# A minibinder and its variants against an ArsR family regulator

The starting design is an 85-residue minibinder that lays its first strand alongside a strand of its target, an ArsR family transcriptional regulator from Pseudomonadota. All structures and binding outcomes here are computed, not measured.

Target sequence: MLTSRDLAILNIMQLDSDTPLAELGEAVHLSPSACSRRLTQLRDAGYIKGNVAVLDRLKLGLPTTIFVMIGTSQHTDEWTEKFHAALAEIPEIVDAYRLTGNVDYILKIVLPAVEDYDRVYKTLIRKVDMTRVSAYISMETVKSSQTLPLVAIKTKGDR

Starting design: SKHIVENTFVINDSKSVSVERIISYVKGFLSGSVFKDVDLSILYNMDKPGKLIVEKEGQILIIEYYQDKEGNKHVRVKIIFEVEN

Here is the predicted structure of the unmutated complex.
Amino acid sequence: MLTSRDLAILNIMQLDSDTPLAELGEAVHLSPSACSRRLTQLRDAGYIKGNVAVLDRLKLGLPTTIFVMIGTSQHTDEWTEKFHAALAEIPEIVDAYRLTGNVDYILKIVLPAVEDYDRVYKTLIRKVDMTRVSAYISMETVKSSQTLPLVAIKTKGDR
Amino acid sequence: SKHIVENTFVINDSKSVSVERIISYVKGFLSGSVFKDVDLSILYNMDKPGKLIVEKEGQILIIEYYQDKEGNKHVRVKIIFEVEN
């Protein structure tokens, strides 16, 4: 169960996980040792899944983002297993979601250039039967957030 | 049996993107296909709606392009082919 103080800790950590314990404690009114214990509890409970570096894709030469909408007539367990296995083998596919509605799946693909899309497309179509594949190049990133909207979370009272 | 597959590439709402950039994107999409050498210079004429249809090696390329009322450029590139089961 999360308190308002727990959410304040999590909010600071999701913005900068390198925040020193002394600064964290000052912000949430805990000693550095109390913050350390509370963070350990939050990690052990699974609210904090880990720490990773956030990389700059443009500086790394990965400026091309393509969203791919996939329509399939197949919804068998066998097809789904093949599809999930294919996704796991293709690191250029950074996100995949199954959708309600007329489009079955949407993929986010990150690439050095549009011509690299052909390799990803051919890998997919060799592994799974697909009927319609529509690729949309991302023209502009308007918003991309690494944070969760903790303000939407209902809290129990602080003690 | 045989199945029809449609591989589509879409560019919408591209006021700020030059025709040269659009041609570069479309060339990239076509680069591994039988249509890699198709002349895309017709895309300089987007002020009038148009369509290019090319058939090669049993596959069909359809490129549709237009500018909408607000001046946005729209290009849809579709490759249609059969796959054997």

Binder Glu6, Thr8 and Val10 form backbone hydrogen bonds along target Thr131, Val133 and Ala135. Beside this pairing, binder Phe29 meets Tyr117 on a target helix, while binder Asn7 and Phe81 rest against that helix's Tyr121.

Each candidate is made from, and compared with, the incumbent, the best design so far. Every swap is in the binder.

## Glu6 to Arg and Ile11 to Arg

Is a candidate with both first-strand swaps at least as good as the incumbent? No, it is predicted to fall short. Glu6 has a salt bridge with target Arg132, and Ile11 grazes target Ile137. The candidate cannot be placed reliably. Repulsion from target Arg132 is plausible, but neither swap is tested alone.

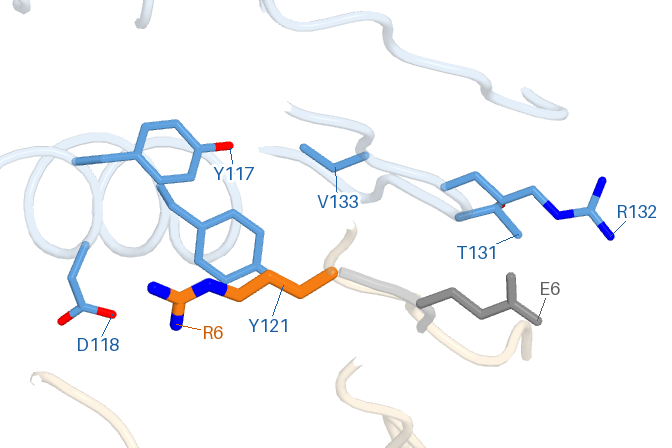
Glu6 to Arg, overlaid on the earlier pose, with the old side chain gray, the new one orange, and target residues including Arg132 blue. Each close-up shows one of several predicted models, with close polar atoms joined by dashes; the text follows the consensus of the predictions, so the two can differ.

## Phe9 to Ile

Does this swap increase binding, decrease it or leave it unchanged? Predicted binding is about unchanged. Either first-strand side chain lies against target Ala135 and Ile137, so the ring seems dispensable. Ties leave the incumbent in place.

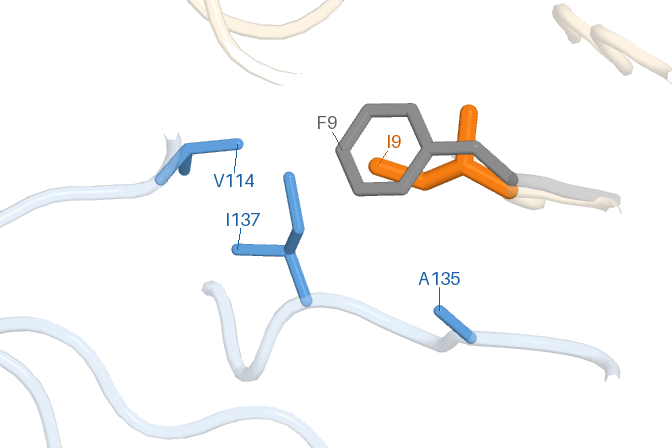
Phe9 to Ile, with target Val114, Ala135 and Ile137.

## Ile4 to Leu

How would binding shift with this swap? The prediction is little movement. Both isomers only brush target Thr131 from early in the first strand, which probably leaves little at stake.

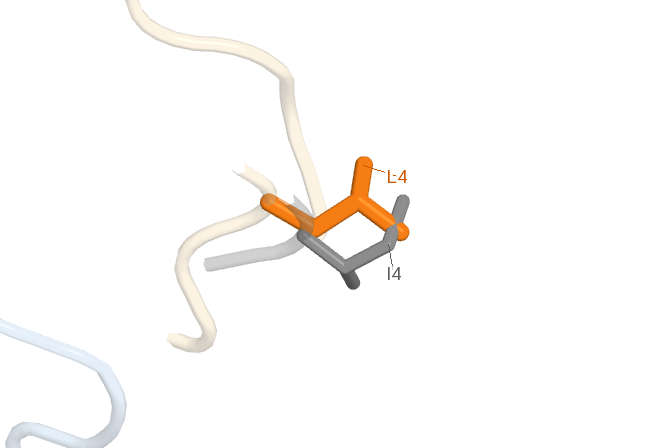
Ile4 to Leu, with no target residue near enough to show.

## Asn7 to Asp

Does this candidate measure up to the incumbent? No, its predicted binding is weaker. Asn7, in the first strand, sits against target Tyr121, while the Asp candidate has no dependable bound arrangement. The side chains are similar in shape, which suggests a cost for partly burying a charge here.

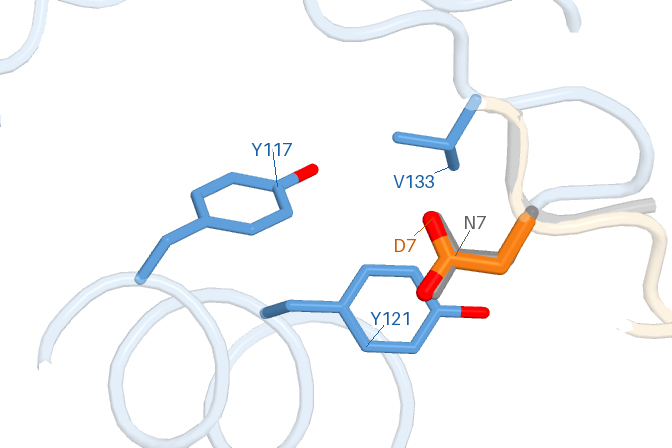
Asn7 to Asp, with target Tyr117, Tyr121 and Val133.

## Val10 to Phe

Is binding higher, lower or the same with this larger side chain? It is computed to be about the same. Phe keeps the first strand's backbone bond to target Ala135 and contact with Tyr136. It also reaches target Ser134, but binder Thr8 loses that contact, perhaps offsetting any gain.

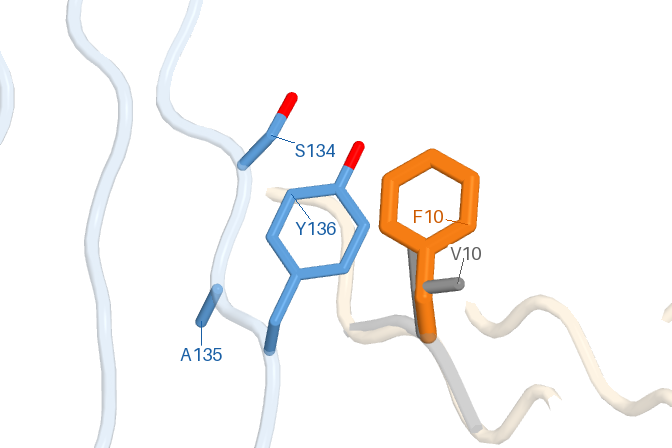
Val10 to Phe, with target Ser134, Ala135 and Tyr136.

## Gly32 to Lys

What would this loop swap do to binding? No real shift is expected. The backbone of Gly32 hydrogen-bonds to target Lys122. Lysine gives that up and leans on target Asp118, while binder His3 and Asn85 gain hydrogen bonds to the target. These changes may balance out.

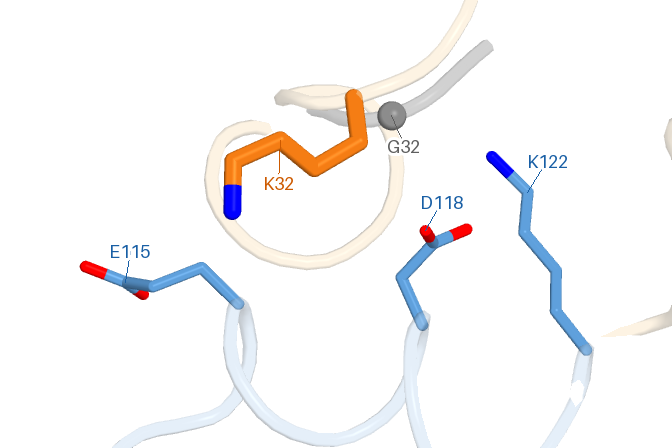
Gly32 to Lys, with target Glu115, Asp118 and Lys122.

## Gly32 to Ser

Does serine here clear the incumbent's bar? No, it is modelled as worse. No trustworthy placement emerges, so the fate of the bond to target Lys122 is unknown. Since lysine is tolerated, a simple need for glycine cannot explain the result.

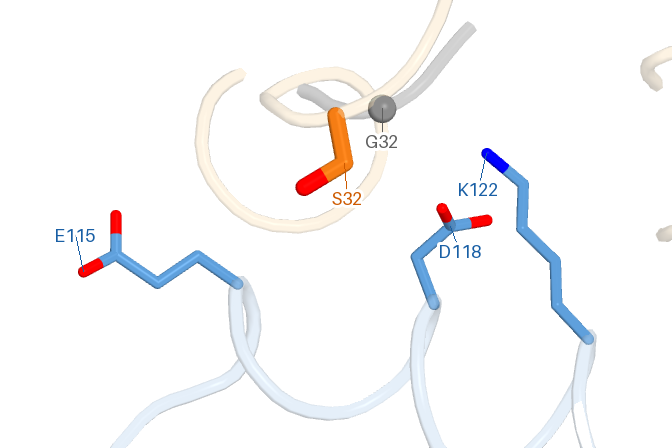
Gly32 to Ser, with target Glu115, Asp118 and Lys122.

## Phe29 to Met and Phe81 to Leu

Do these swaps raise, lower or preserve binding? They lower predicted binding. Phe29, in the first helix, and Phe81, in the fourth strand, meet target Tyr117 and Tyr121 respectively, and the candidate's docking is uncertain. Lost aromatic packing may be responsible, though the two effects cannot be separated.

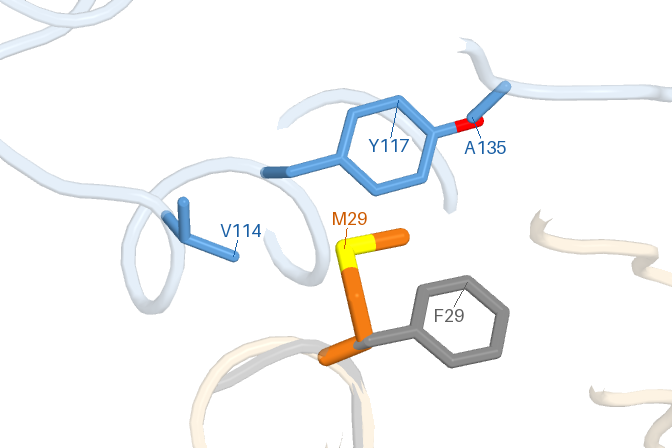
Phe29 to Met, with target Val114, Tyr117 and Ala135.

## Val10 to Ser and Ser14 to Ala

How would binding respond to this pair? It is predicted to hold steady. Ser10 retains the contact with target Tyr136 and the bond to Ala135, which uses only backbone atoms. Loop position 14 loses a marginal touch on target Met139. Binder Glu6 also loses its salt bridge, while Asn85 gains a bond to target Asp129.

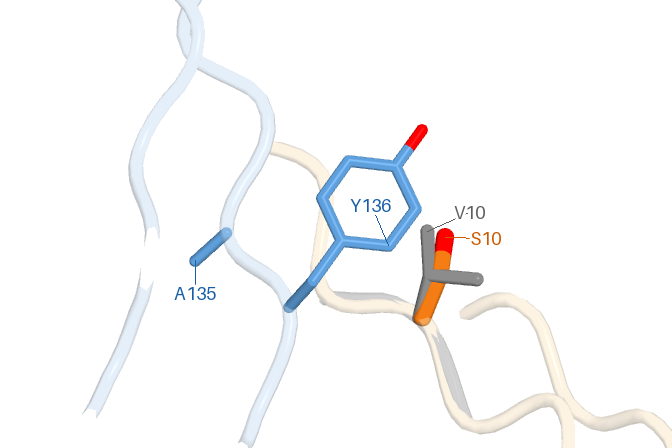
Val10 to Ser, with target Ala135 and Tyr136.

## Phe81 to Glu

Can this candidate match the incumbent? Yes, and it is predicted to surpass it. Where Phe81 presses against target Tyr121, Glu81 forms a hydrogen bond, a carboxylate being a natural partner for a tyrosine hydroxyl.

Binder Val5, Val83 and Asn85 also gain contacts with target Tyr121, Ile125 and Arg126 respectively. This suggests a closer fit along the target helix, despite the loss of binder Glu6's salt bridge. The candidate becomes the incumbent.

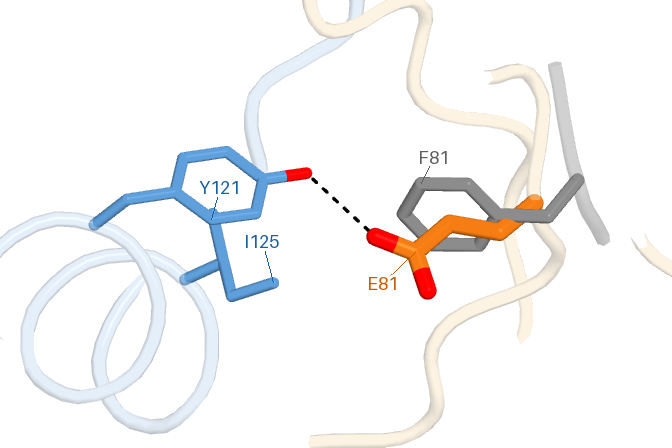
Phe81 to Glu, with target Tyr121 and Ile125.

## His3 to Arg

Does binding rise, fall or stay level with this first-strand swap? In the prediction it stays level. Arg keeps histidine's contact with target Asp129, adding a salt bridge there and a bond to the backbone of target Ile125. However, binder Asn85 lets go of target Arg126 and Asp129, so the two binder residues may compete for one patch.

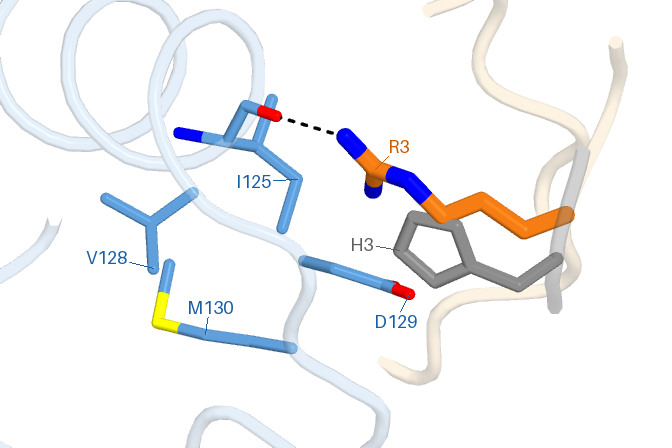
His3 to Arg, with target Ile125, Val128, Asp129 and Met130.

## Glu81 to Leu and Asn85 to Ser

How would binding shift with these fourth-strand swaps? It is expected to weaken. Leu81 hardly reaches target Tyr121, and its side chain cannot hydrogen-bond. The shorter Ser85 keeps the bond to target Asp129 but loses contact with Arg126 and the backbone of Ile125. Either swap could account for the decline.

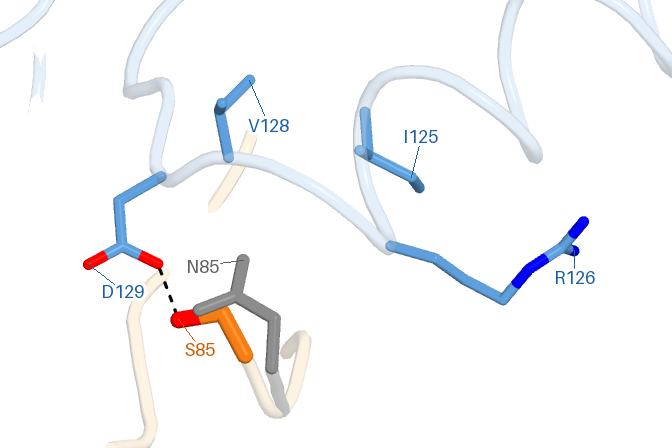
Asn85 to Ser, with target Ile125, Arg126, Val128 and Asp129.

## Ser1 to Asn

Is this candidate as good as the incumbent? Yes, it is a predicted match. At the tip of the binder chain, either residue merely skims target Asp129. The swap is not kept.

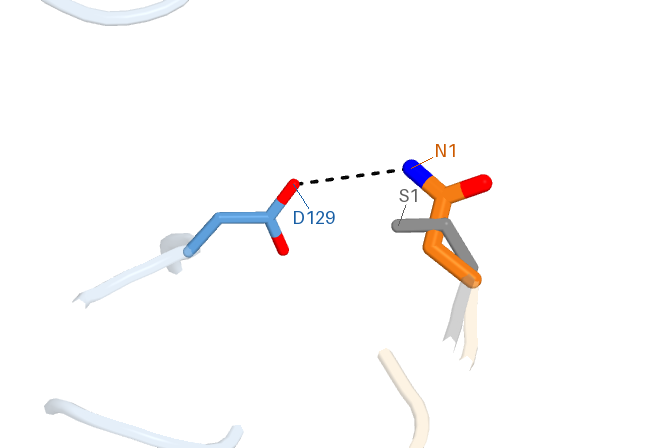
Ser1 to Asn, with target Asp129.

## Phe9 to Leu

Is binding increased, decreased or unchanged by this swap? Predicted binding increases. Leu9 stays against target Ala135 and Ile137 but no longer reaches Val114. Binder Ser31 gains contact with target Glu115, while binder Thr8 leaves target Ser134.

Isoleucine only ties in the earlier background, so leucine's particular shape may matter more than its smaller size. The new incumbent carries Leu9 and Glu81.

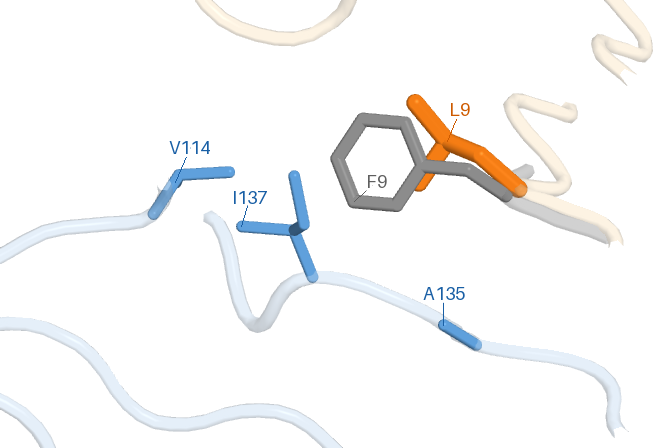
Phe9 to Leu, with target Val114, Ala135 and Ile137.

## Thr8 to Tyr and Asp13 to Val

What would these first-strand swaps do to binding? They are predicted to strengthen it. Tyr8 preserves the backbone pairing, lies across target Arg132 and Ser134, and hydrogen-bonds to that arginine. Val13 touches target Met139 as aspartate does, but a nonpolar side chain plausibly suits methionine better. Neither swap can be credited alone, and both join the incumbent.

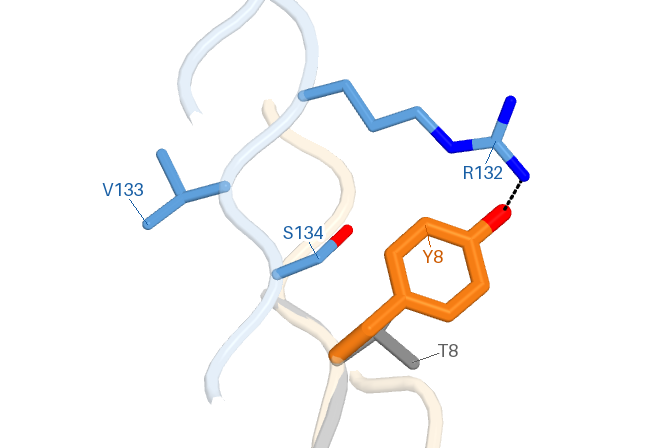
Thr8 to Tyr, with target Arg132, Val133 and Ser134.

## Leu9 to Phe

Does a candidate with phenylalanine restored meet the bar? No, its computed binding falls short. Both residues contact target Ala135 and Ile137, but binder His3 loses its bond to target Asp129 and binder Val5 leaves target Tyr121. The ring may alter how the whole strand sits. Leu9 stays.

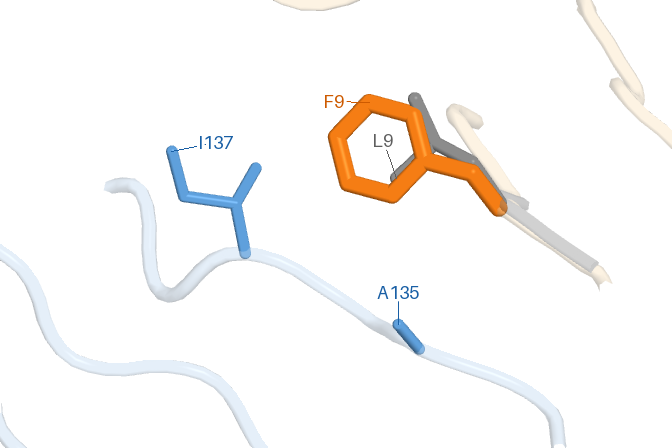
Leu9 to Phe, with target Ala135 and Ile137.

## Tyr25 to Gln

Does this first-helix swap move binding up, down or neither way? Predicted binding is about unchanged. Gln25 keeps the contact with target Ile137 but not Met139, and binder His3 loses its bond to target Asp129. Other binder residues also touch that methionine, which may soften the loss. The incumbent stands.

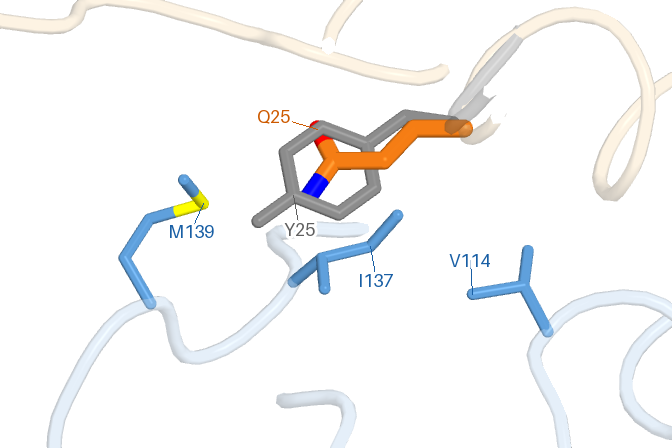
Tyr25 to Gln, with target Val114, Ile137 and Met139.

## Thr8 to Tyr, Phe9 to Leu, Asp13 to Val and Phe81 to Glu

The best design overall carries these four swaps. Its predicted binding is far better than the starting design's, and its interface is modelled with confidence.

Final design: SKHIVENYLVINVSKSVSVERIISYVKGFLSGSVFKDVDLSILYNMDKPGKLIVEKEGQILIIEYYQDKEGNKHVRVKIIEEVEN

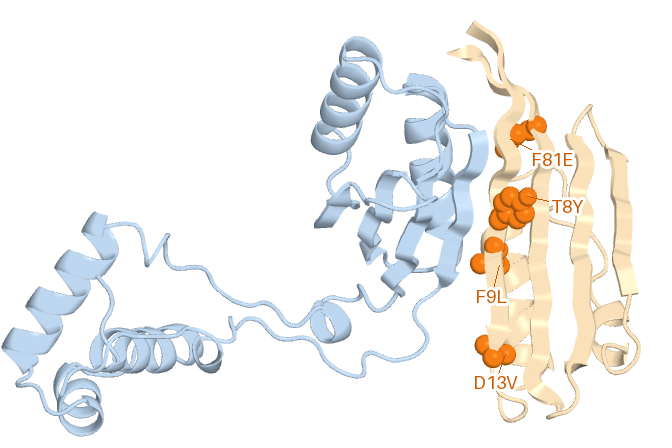
The final complex, with the target pale blue, the binder pale orange and the changed side chains as orange spheres.

## What this target wants from a binder

The predictions favor a strand that pairs with the target through the backbone of binder positions 6, 8 and 10. Along it, they prefer neutral Asn at 7, Leu over Phe at 9, and Tyr at 8 together with nonpolar Val at 13. Against the target helix, they favor a hydrogen-bonding Glu at binder position 81. Aromatic Phe29 and polar Asn85 also look worth keeping in the binder, though that evidence comes from paired swaps.

Binder positions 1, 3, 4, 10, 14 and 25 tolerate the replacements tried, and an added contact may bring no predicted gain when a neighbor loses one. The predictions argue against Asp at 7, Ser at 32, arginines at both 6 and 11, and Leu at 81 combined with either Met at 29 or Ser at 85.